The binder covered a surface of the DUF1801 domain-containing protein from Gordonia sp. X0973 that was built mostly from strands and loops. Aromatic side chains there offered flat faces for packing, while arginines and lysines in the loops supplied positive charge. The binder, a 67-residue miniprotein, lay against this surface with two helices.

Target sequence: MAKTRPTGESVTDFIASIANARRRADTSTAVEMFRSVTGARPEMWGPSIIGFGRNPYTTADGAEHDWFTVGLSPRRQALTLYGISEAAHADLLDRLGPHTTGKGCLYVKNLADVDEEVLRRLVEISWRENDDAATTT

Starting binder sequence: NVDIDELTDDELFLYRIRIGDERGDELERENPGMSPHDMDKIIQIVAHEKMEMVDAELDRREAARAQ

This is the structural model for those sequences.
């Protein structure tokens, strides 16, 4: 039984542990961007997800899930960005630059190839629409 | 179902994306009035176990290459 949960592990140590230098630099840049936009402290969720904020959800079966509002995870094939809705922000995604989308996830291979202002805006909109304060009232 | 042992790393990445998309299609059918933001969050929560299977396999392969 393995729900992804906040672990208390050091985000700084996790970033330092990333072997690939490009991925490590992109992860550090993305964490600083997410922190700046959200004002939230980064937290490790499970072994590899860096989450910002708390946005729990109760599914239709009554199960309660702890979750973050926005987050990111450095994966081998791409930097995975969580909480950015592709359906709600298609115009911004069209301007972002190279990326791959799946439901619930946005994938970027190299941050240098995308428009950082567009990415910042995507994070900002996603954060404001799903802010923990708005959810937990 | 898909035998992840036979997939290349790139095929596993595409499969990871497909897992999320298939789950999202199911959720949209089951919950047609749900907001896009809630849909994306729930997809992350409910598809996570299958995505972790793919991630664990990629991690295992990376560890094997290191040793």
């Amino acid at each position: 039984m393995a729900k992804t949960r906040p672990t208390g592990e050091s985000v700084t140590d996790f970033i330092a542990s990333i072997a690939n230098a490009r991925r490590r630099a992109d992860t550090s840049t993305a964490v600083e961007m997410f922190r700046s936009v959200t004002g939230a402290r980064p937290e490790m969720w499970g072994p590899s997800i860096i989450g910002f904020g708390r946005n729990p959800y109760t599914t239709a079966d009554g199960a309660e899930h702890d979750w973050f509002t926005v987050g990111l995870s450095p994966r081998r094939q791409a930097l995975t960005l969580y909480g950015i809705s592709e359906a709600a922000h298609a115009d911004l995604l069209d301007r972002l630059g190279p990326h791959t989308t799946g439901k619930g996830c946005l994938y970027v291979k190299n941050l240098a190839d995308v428009d950082e202002e567009v990415l910042r805006r995507l994070v900002e909109i996603s954060w404001r629409e799903n802010d923990d304060a708005a959810t937990t009232t | 179902n898909v035998d992840i042992d036979e997939l290349t790393d790139d095929e596993l990445f595409l499969y990871r994306i497909r897992i999320g998309d298939e789950r999202g299609d199911e959720l949209e059918r089951e919950n047609p009035g749900m907001s896009p933001h809630d849909m994306d969050k729930i997809i992350q929560i409910v598809a996570h176990e299958k995505m972790e299977m793919v991630d664990a396999e990629l991690d295992r392969r990376e560890a094997a290459r290191a040793q």

All structures were modelled, and every verdict on binding was a prediction drawn from them, not a measurement. Each mutant was made from the parent, the best design up to that point, and mutations always refer to the binder.

## Mutant 1: D21R/E62R

Binder D21, on the first helix, hydrogen-bonded to the backbone of target K103, while E62, on the second, formed a salt bridge with target R76. Replacing both with arginine reduced predicted binding. No reliable pose emerged, but positive charges were probably unwelcome beside these basic residues.

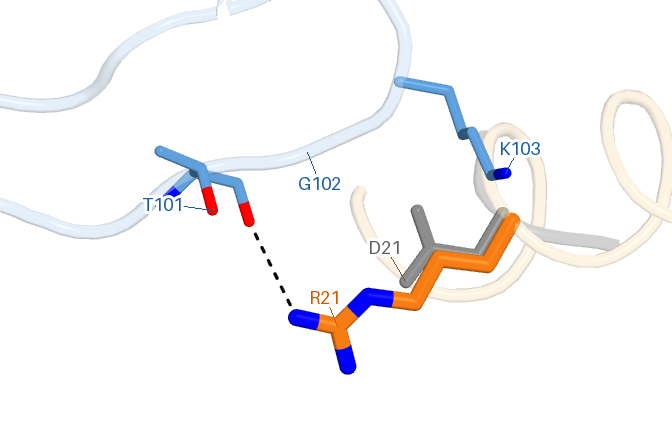
D21R near target T101, G102 and K103, with the old side chain gray, the new one orange and target residues blue. These views use one predicted model apiece and draw its polar contacts as dashes; a bond that most other predictions lack is treated as absent in the text.

## Mutant 2: D25E/K41E

Binder D25 paired with target K103, and binder K41 lay against target N55, Y57 and W67, hydrogen-bonding to the asparagine. The mutant came out behind in the prediction and could not be placed with confidence. Either the longer acid at 25 or the reversed charge at 41 could have been responsible.

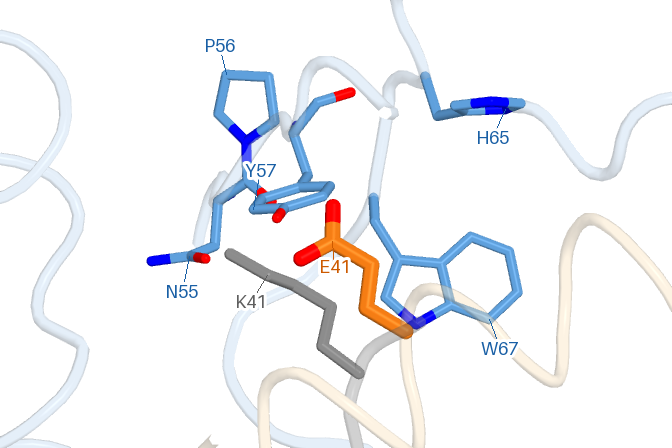
K41E laid onto the parent's pose, beside target N55, P56, Y57, H65 and W67.

## Mutant 3: D25S/D59R

Binder D25 and D59 formed salt bridges with target K103 and R75, respectively. This mutant underperformed in silico, so the starting design remained the parent. Its pose was uncertain, although removing one acid and turning another into a base plausibly spoiled the match to the positive loops.

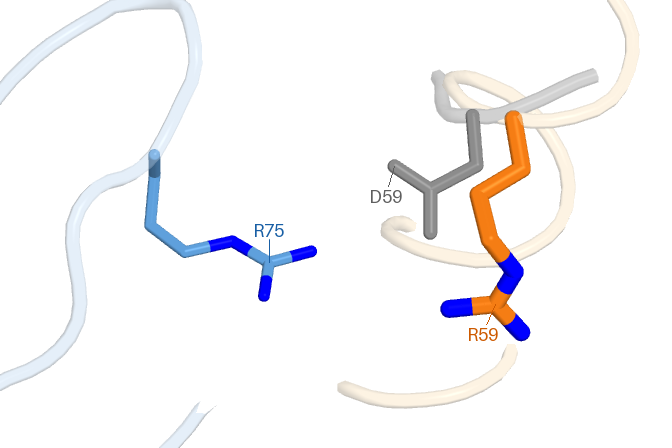
D59R superimposed on the parent's pose, with target R75.

## Mutant 4: H48D

Binder H48, in the second helix, hydrogen-bonded to target T4. With aspartate there, predicted binding was greatly improved, and the mutant became the parent.

D48 itself made no stable contact, but the binder shifted. Its D10 gained a salt bridge with target K109, and its backbone at D9 and F13 hydrogen-bonded to target Q77. Losses included the links from binder D9 to target R76 and from binder R16 to target Y82. The benefit seemed to come from repositioning, which shows how a mutation can act far from its own side chain.

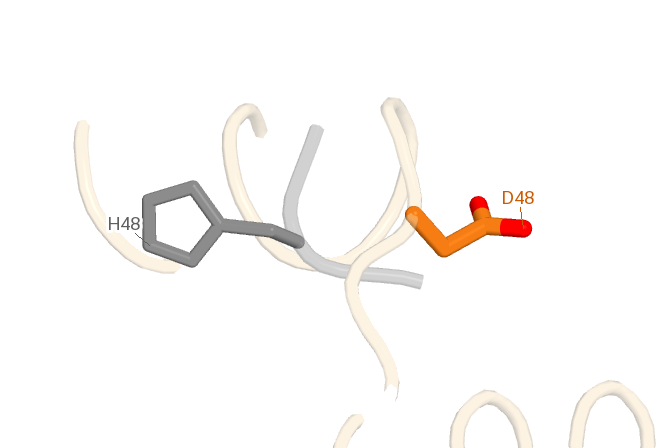
H48D with the earlier binder laid onto the mutant's pose and no target residue close enough to draw.

## Mutant 5: D21E/K41A

Binder D21 now rested on target G102 and K103, keeping its backbone hydrogen bond. Binder K41 lay against target N55, Y57 and W67, with hydrogen bonds to N55 and the P56 backbone. The mutant fell far behind in the prediction, leaving no trustworthy pose. Alanine could hardly have replaced the lysine's reach, though lengthening D21 may also have hurt.

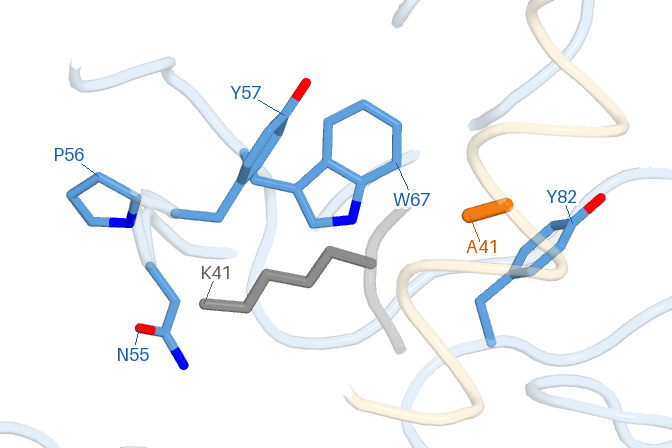
K41A placed on the parent's pose, among target N55, P56, Y57, W67 and Y82.

## Mutant 6: F13Y/K41Q

Binder F13 nestled among target Q77, A78, T100, Y107 and K109, while binder K41 occupied the target's N55, Y57 and W67 patch. Predicted binding was sharply reduced, and the pose was unresolved. The added hydroxyl may have fitted poorly, or the shorter, neutral glutamine may have failed to stand in for lysine.

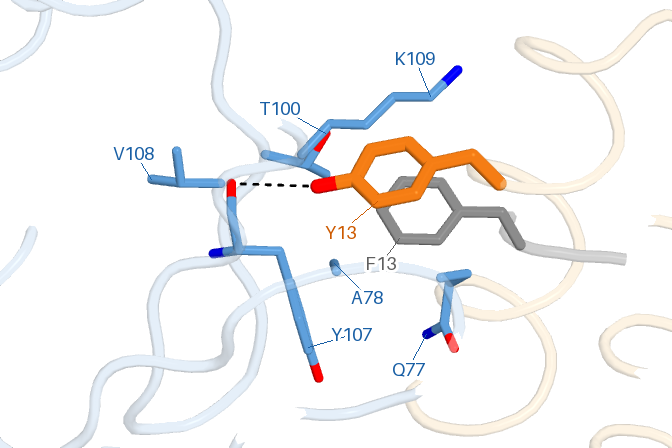
F13Y surrounded by target Q77, A78, T100, Y107, V108 and K109.

## Mutant 7: K41I

Here only binder K41 changed, the residue that combined packing against target Y57 and W67 with hydrogen bonds to target N55 and P56. The mutant underperformed badly in silico and had no dependable pose.

Hydrophobicity alone was apparently insufficient. Lysine can lay its long, flexible chain across aromatic rings and still present a charged hydrogen-bond donor at the tip. Isoleucine lacks that combination, as do the glutamate, alanine and glutamine tried earlier.

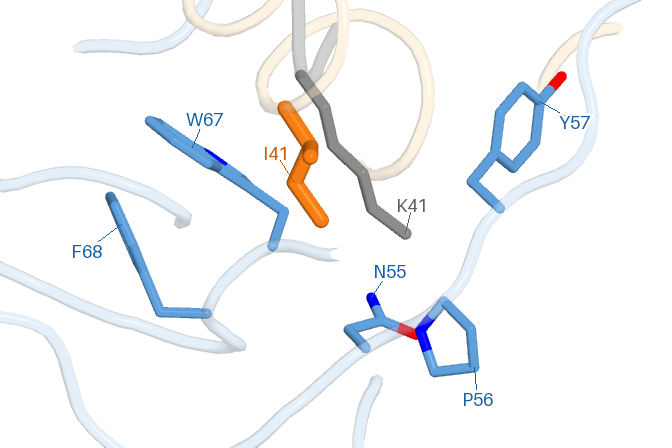
K41I beside target N55, P56, Y57, W67 and F68.

## Mutant 8: G24Y/D25Y

Binder G24 only grazed target K103, whereas D25 packed against it and formed a salt bridge. The double tyrosine mutant came out behind in the prediction.

Both rings touched K103, but the salt bridge at 25 vanished, as did the one from binder E28. Aromatic packing probably failed to repay the lost charge pairing.

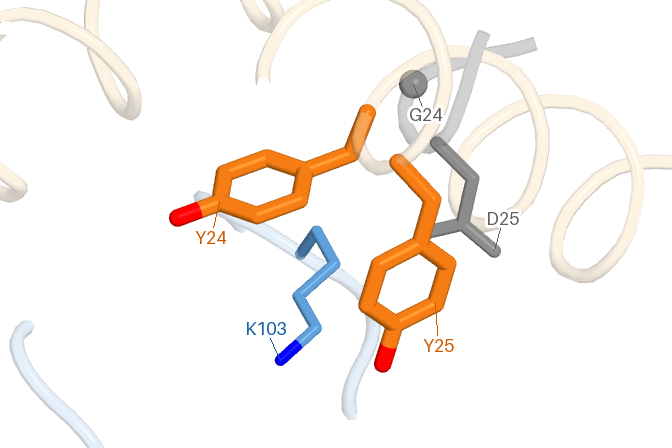
G24Y and D25Y with target K103.

## Mutant 9: I17V/D55N

Binder I17 touched target T100 and Y107, and binder D55 engaged target R76 through packing, a salt bridge and a backbone hydrogen bond. The mutant outperformed the parent in silico, and both mutations were carried forward.

V17 retained only the Y107 contact, while binder N55 lay against R76 and hydrogen-bonded to its backbone. New hydrogen bonds joined binder D10 to target Q77 and binder H37 to the target P56 backbone, although the binder's backbone bonds to Q77 were lost. A small resettling may have helped, but neither mutation could be credited alone.

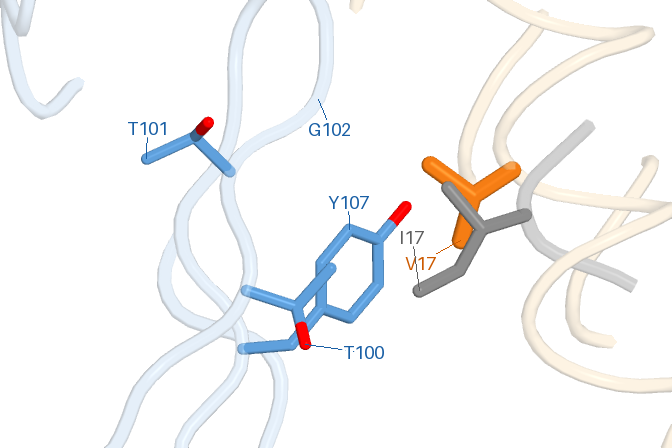
I17V near target T100, T101, G102 and Y107.

## Mutant 10: R16F/D38S

Binder R16 had no lasting contact in the parent. Binder D38 leaned on target Y57 and T58 and hydrogen-bonded to the T58 backbone. Predicted binding was improved, making this the new parent.

S38 preserved that hydrogen bond with a smaller, neutral side chain, and F16 found no steady partner. Binder H37 gained packing against target Y57 and A134, and binder R18 reached the target T101 backbone. Removing an arginine from a binder facing basic loops may have helped, as may trimming position 38.

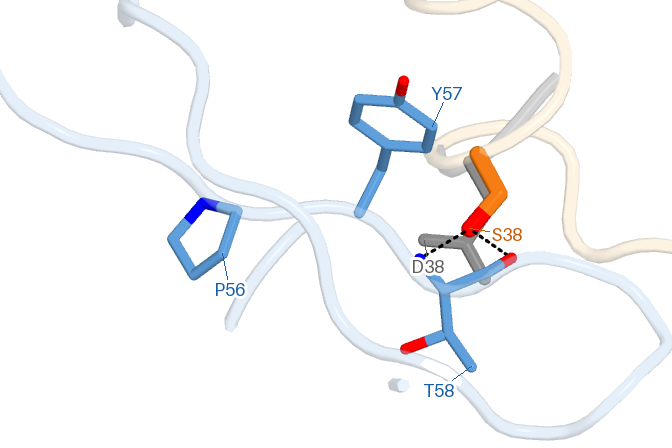
D38S alongside target P56, Y57 and T58.

## Mutant 11: F13I/I45V

Binder F13 contacted target Q77, A78, T100 and Y107, and binder I45 contacted target M1, Y57 and W67. Shrinking both put the mutant far behind in the prediction.

Of those partners, I13 kept only Q77 and V45 only W67. The smaller side chains likely left both aromatic patches underfilled, and new packing elsewhere did not compensate. How the penalty divided between them was unknown.

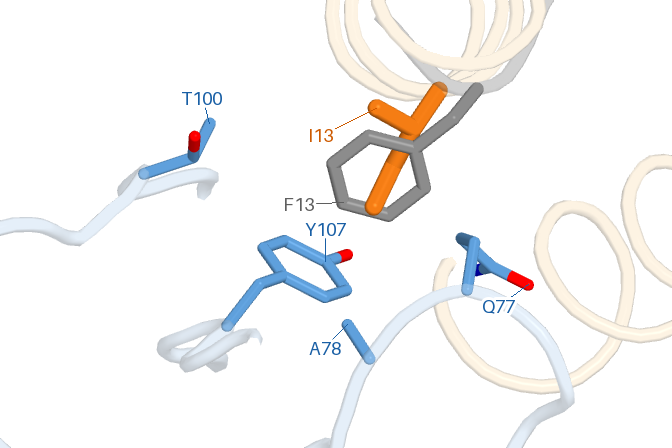
F13I with target Q77, A78, T100 and Y107.

## Mutant 12: D21N/E52A

Binder D21 sat against target G102 and K103, bonding to the latter's backbone, while binder E52 merely brushed target P47 and R75. Predicted binding was essentially unchanged, and the parent was kept.

N21 reproduced the aspartate's contacts, and A52 stayed peripheral. This suggested that position 21 did not need a negative charge.

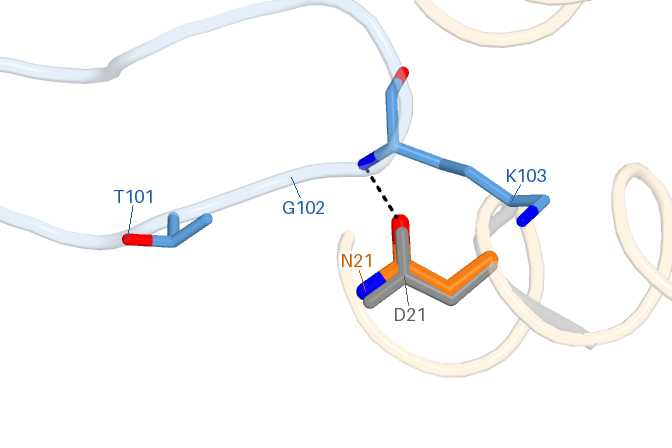
D21N next to target T101, G102 and K103.

## Mutant 13: D5A

Binder D5 lay in a loop near the N-terminus, without any persistent target contact. Alanine there greatly reduced predicted binding.

A5 made no steady contact either, yet the binder adopted a different pose. The contacts at this position did not explain the result.

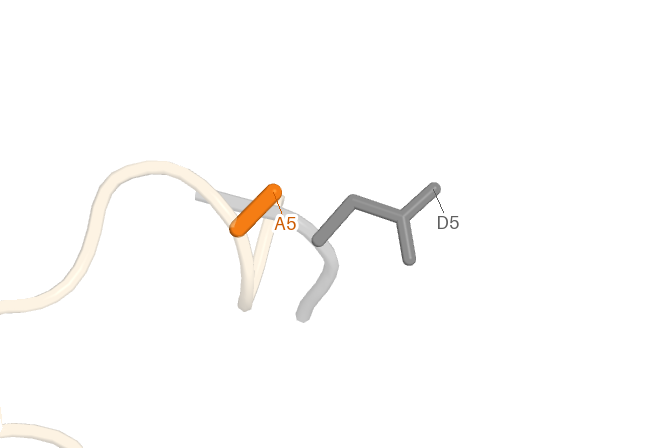
D5A, with no target residue near enough to be shown.

## Mutant 14: D48H/N55D

These mutations restored two starting residues. By now binder D48 packed against target I49 and Y82, hydrogen-bonded to Y82 and formed a salt bridge with target R75. Binder N55 touched target R75 and R76 and bonded to the R76 backbone. The mutant came out ahead in the prediction and became the parent.

H48 kept the packing and the Y82 hydrogen bond, while D55 retained the asparagine's contacts and took over the salt bridge to R75. Binder L58 added a backbone hydrogen bond to R76. The pair plausibly let a ring sit against Y82 without leaving R75 unpaired. Since H48D had helped earlier, a residue's value appeared to depend on the surrounding sequence and pose.

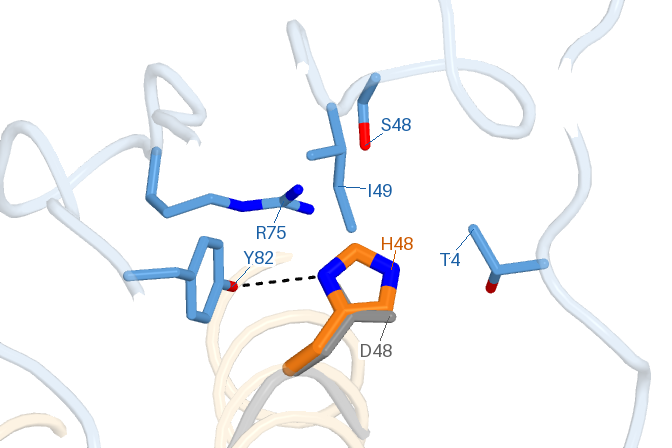
D48H among target T4, S48, I49, R75 and Y82.

## Mutant 15: D21S

Binder D21 still touched target G102 and K103 and hydrogen-bonded to the K103 backbone. Serine came out about level in the prediction and was not adopted.

S21 lost the G102 contact but held the hydrogen bond. As with asparagine, a short polar side chain seemed sufficient.

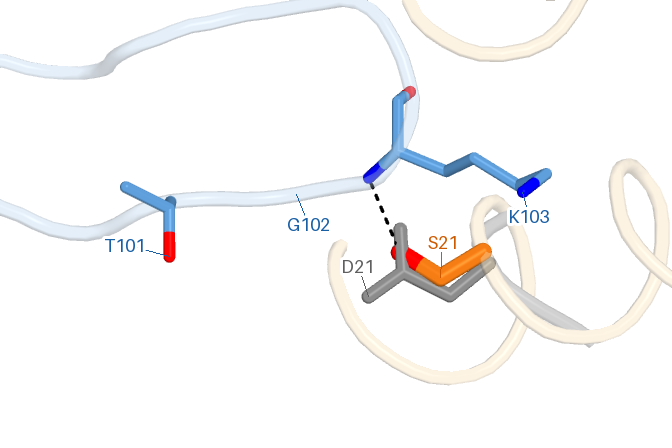
D21S beside target T101, G102 and K103.

## Mutant 16: E28K

Binder E28 formed a salt bridge with target K103. Reversing its charge left predicted binding roughly unchanged, so the parent stayed.

K28 had no stable partner, and binder R18 regained a hydrogen bond to the target T101 backbone. The salt bridge appeared dispensable, perhaps because binder D25 already paired with K103.

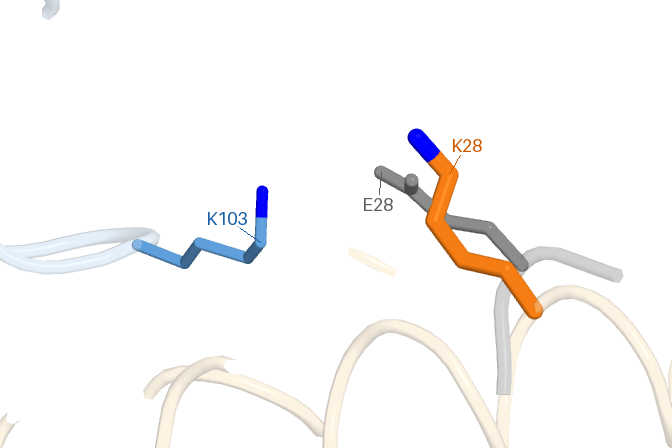
E28K with target K103.

## Mutant 17: N31I/H37M

Binder N31, in the loop between the helices, scarcely reached target A60. Binder H37 packed against target N55, Y57 and A134 and bonded to the P56 backbone. The mutant roughly matched the parent in silico and was not carried forward.

I31 remained marginal, M37 only skimmed target N55 and N130, and binder K41 lost a hydrogen bond to N130. These lost contacts apparently contributed little, or were offset in some unseen way.

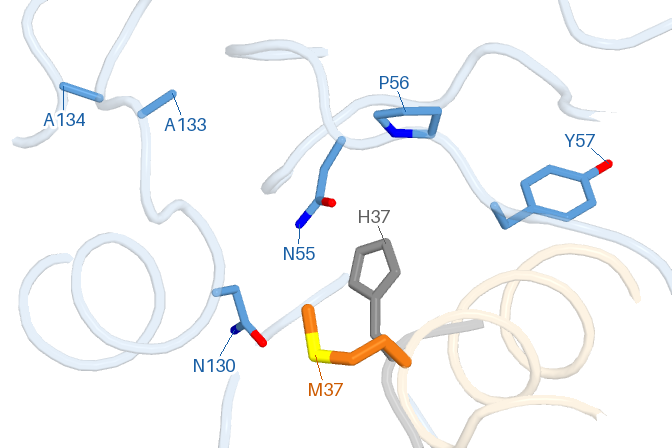
H37M near target N55, P56, Y57, N130, A133 and A134.

## The resulting design

Mutant 14 was the best design overall, with predicted binding greatly improved over the start. Because positions 48 and 55 had reverted, it differed from the starting binder only by R16F/I17V/D38S.

Final binder sequence: NVDIDELTDDELFLYFVRIGDERGDELERENPGMSPHSMDKIIQIVAHEKMEMVDAELDRREAARAQ

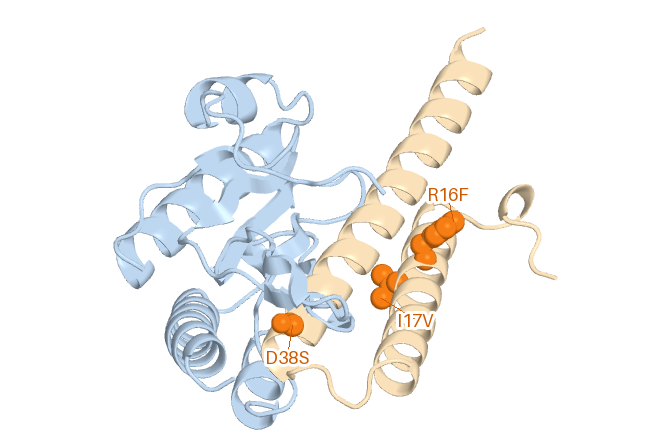
The whole final complex, with the target pale blue, the binder pale orange and the side chains of R16F/I17V/D38S as orange spheres.

## What this target wanted from a binder

The predictions favored well-filled aromatic patches. Binder K41 against target Y57 and W67 was the clearest case: every mutant that replaced this long, positive side chain fell behind, including K41I alone. Phenylalanine at binder position 13, facing target Y107, and isoleucine at 45, facing target W67, also appeared important, although they were tested only in double mutants.

They also favored acids opposite the basic loops, with binder D25 facing target K103 and binder D55, D59 and E62 facing target R75 and R76. This evidence likewise came from paired mutations. Binder position 21 accepted short polar residues able to bond to the target backbone. The best design combined V17 against target Y107, S38 at the target T58 backbone and H48 against target Y82, while binder positions 28, 31, 37 and 52 tolerated the substitutions tried.

The predictions argued against replacing binder K41, shrinking F13 and I45 together, introducing tyrosines at both 24 and 25, or placing arginines opposite the basic loops. They also favored keeping binder D5, since a residue without target contacts was not necessarily free to change.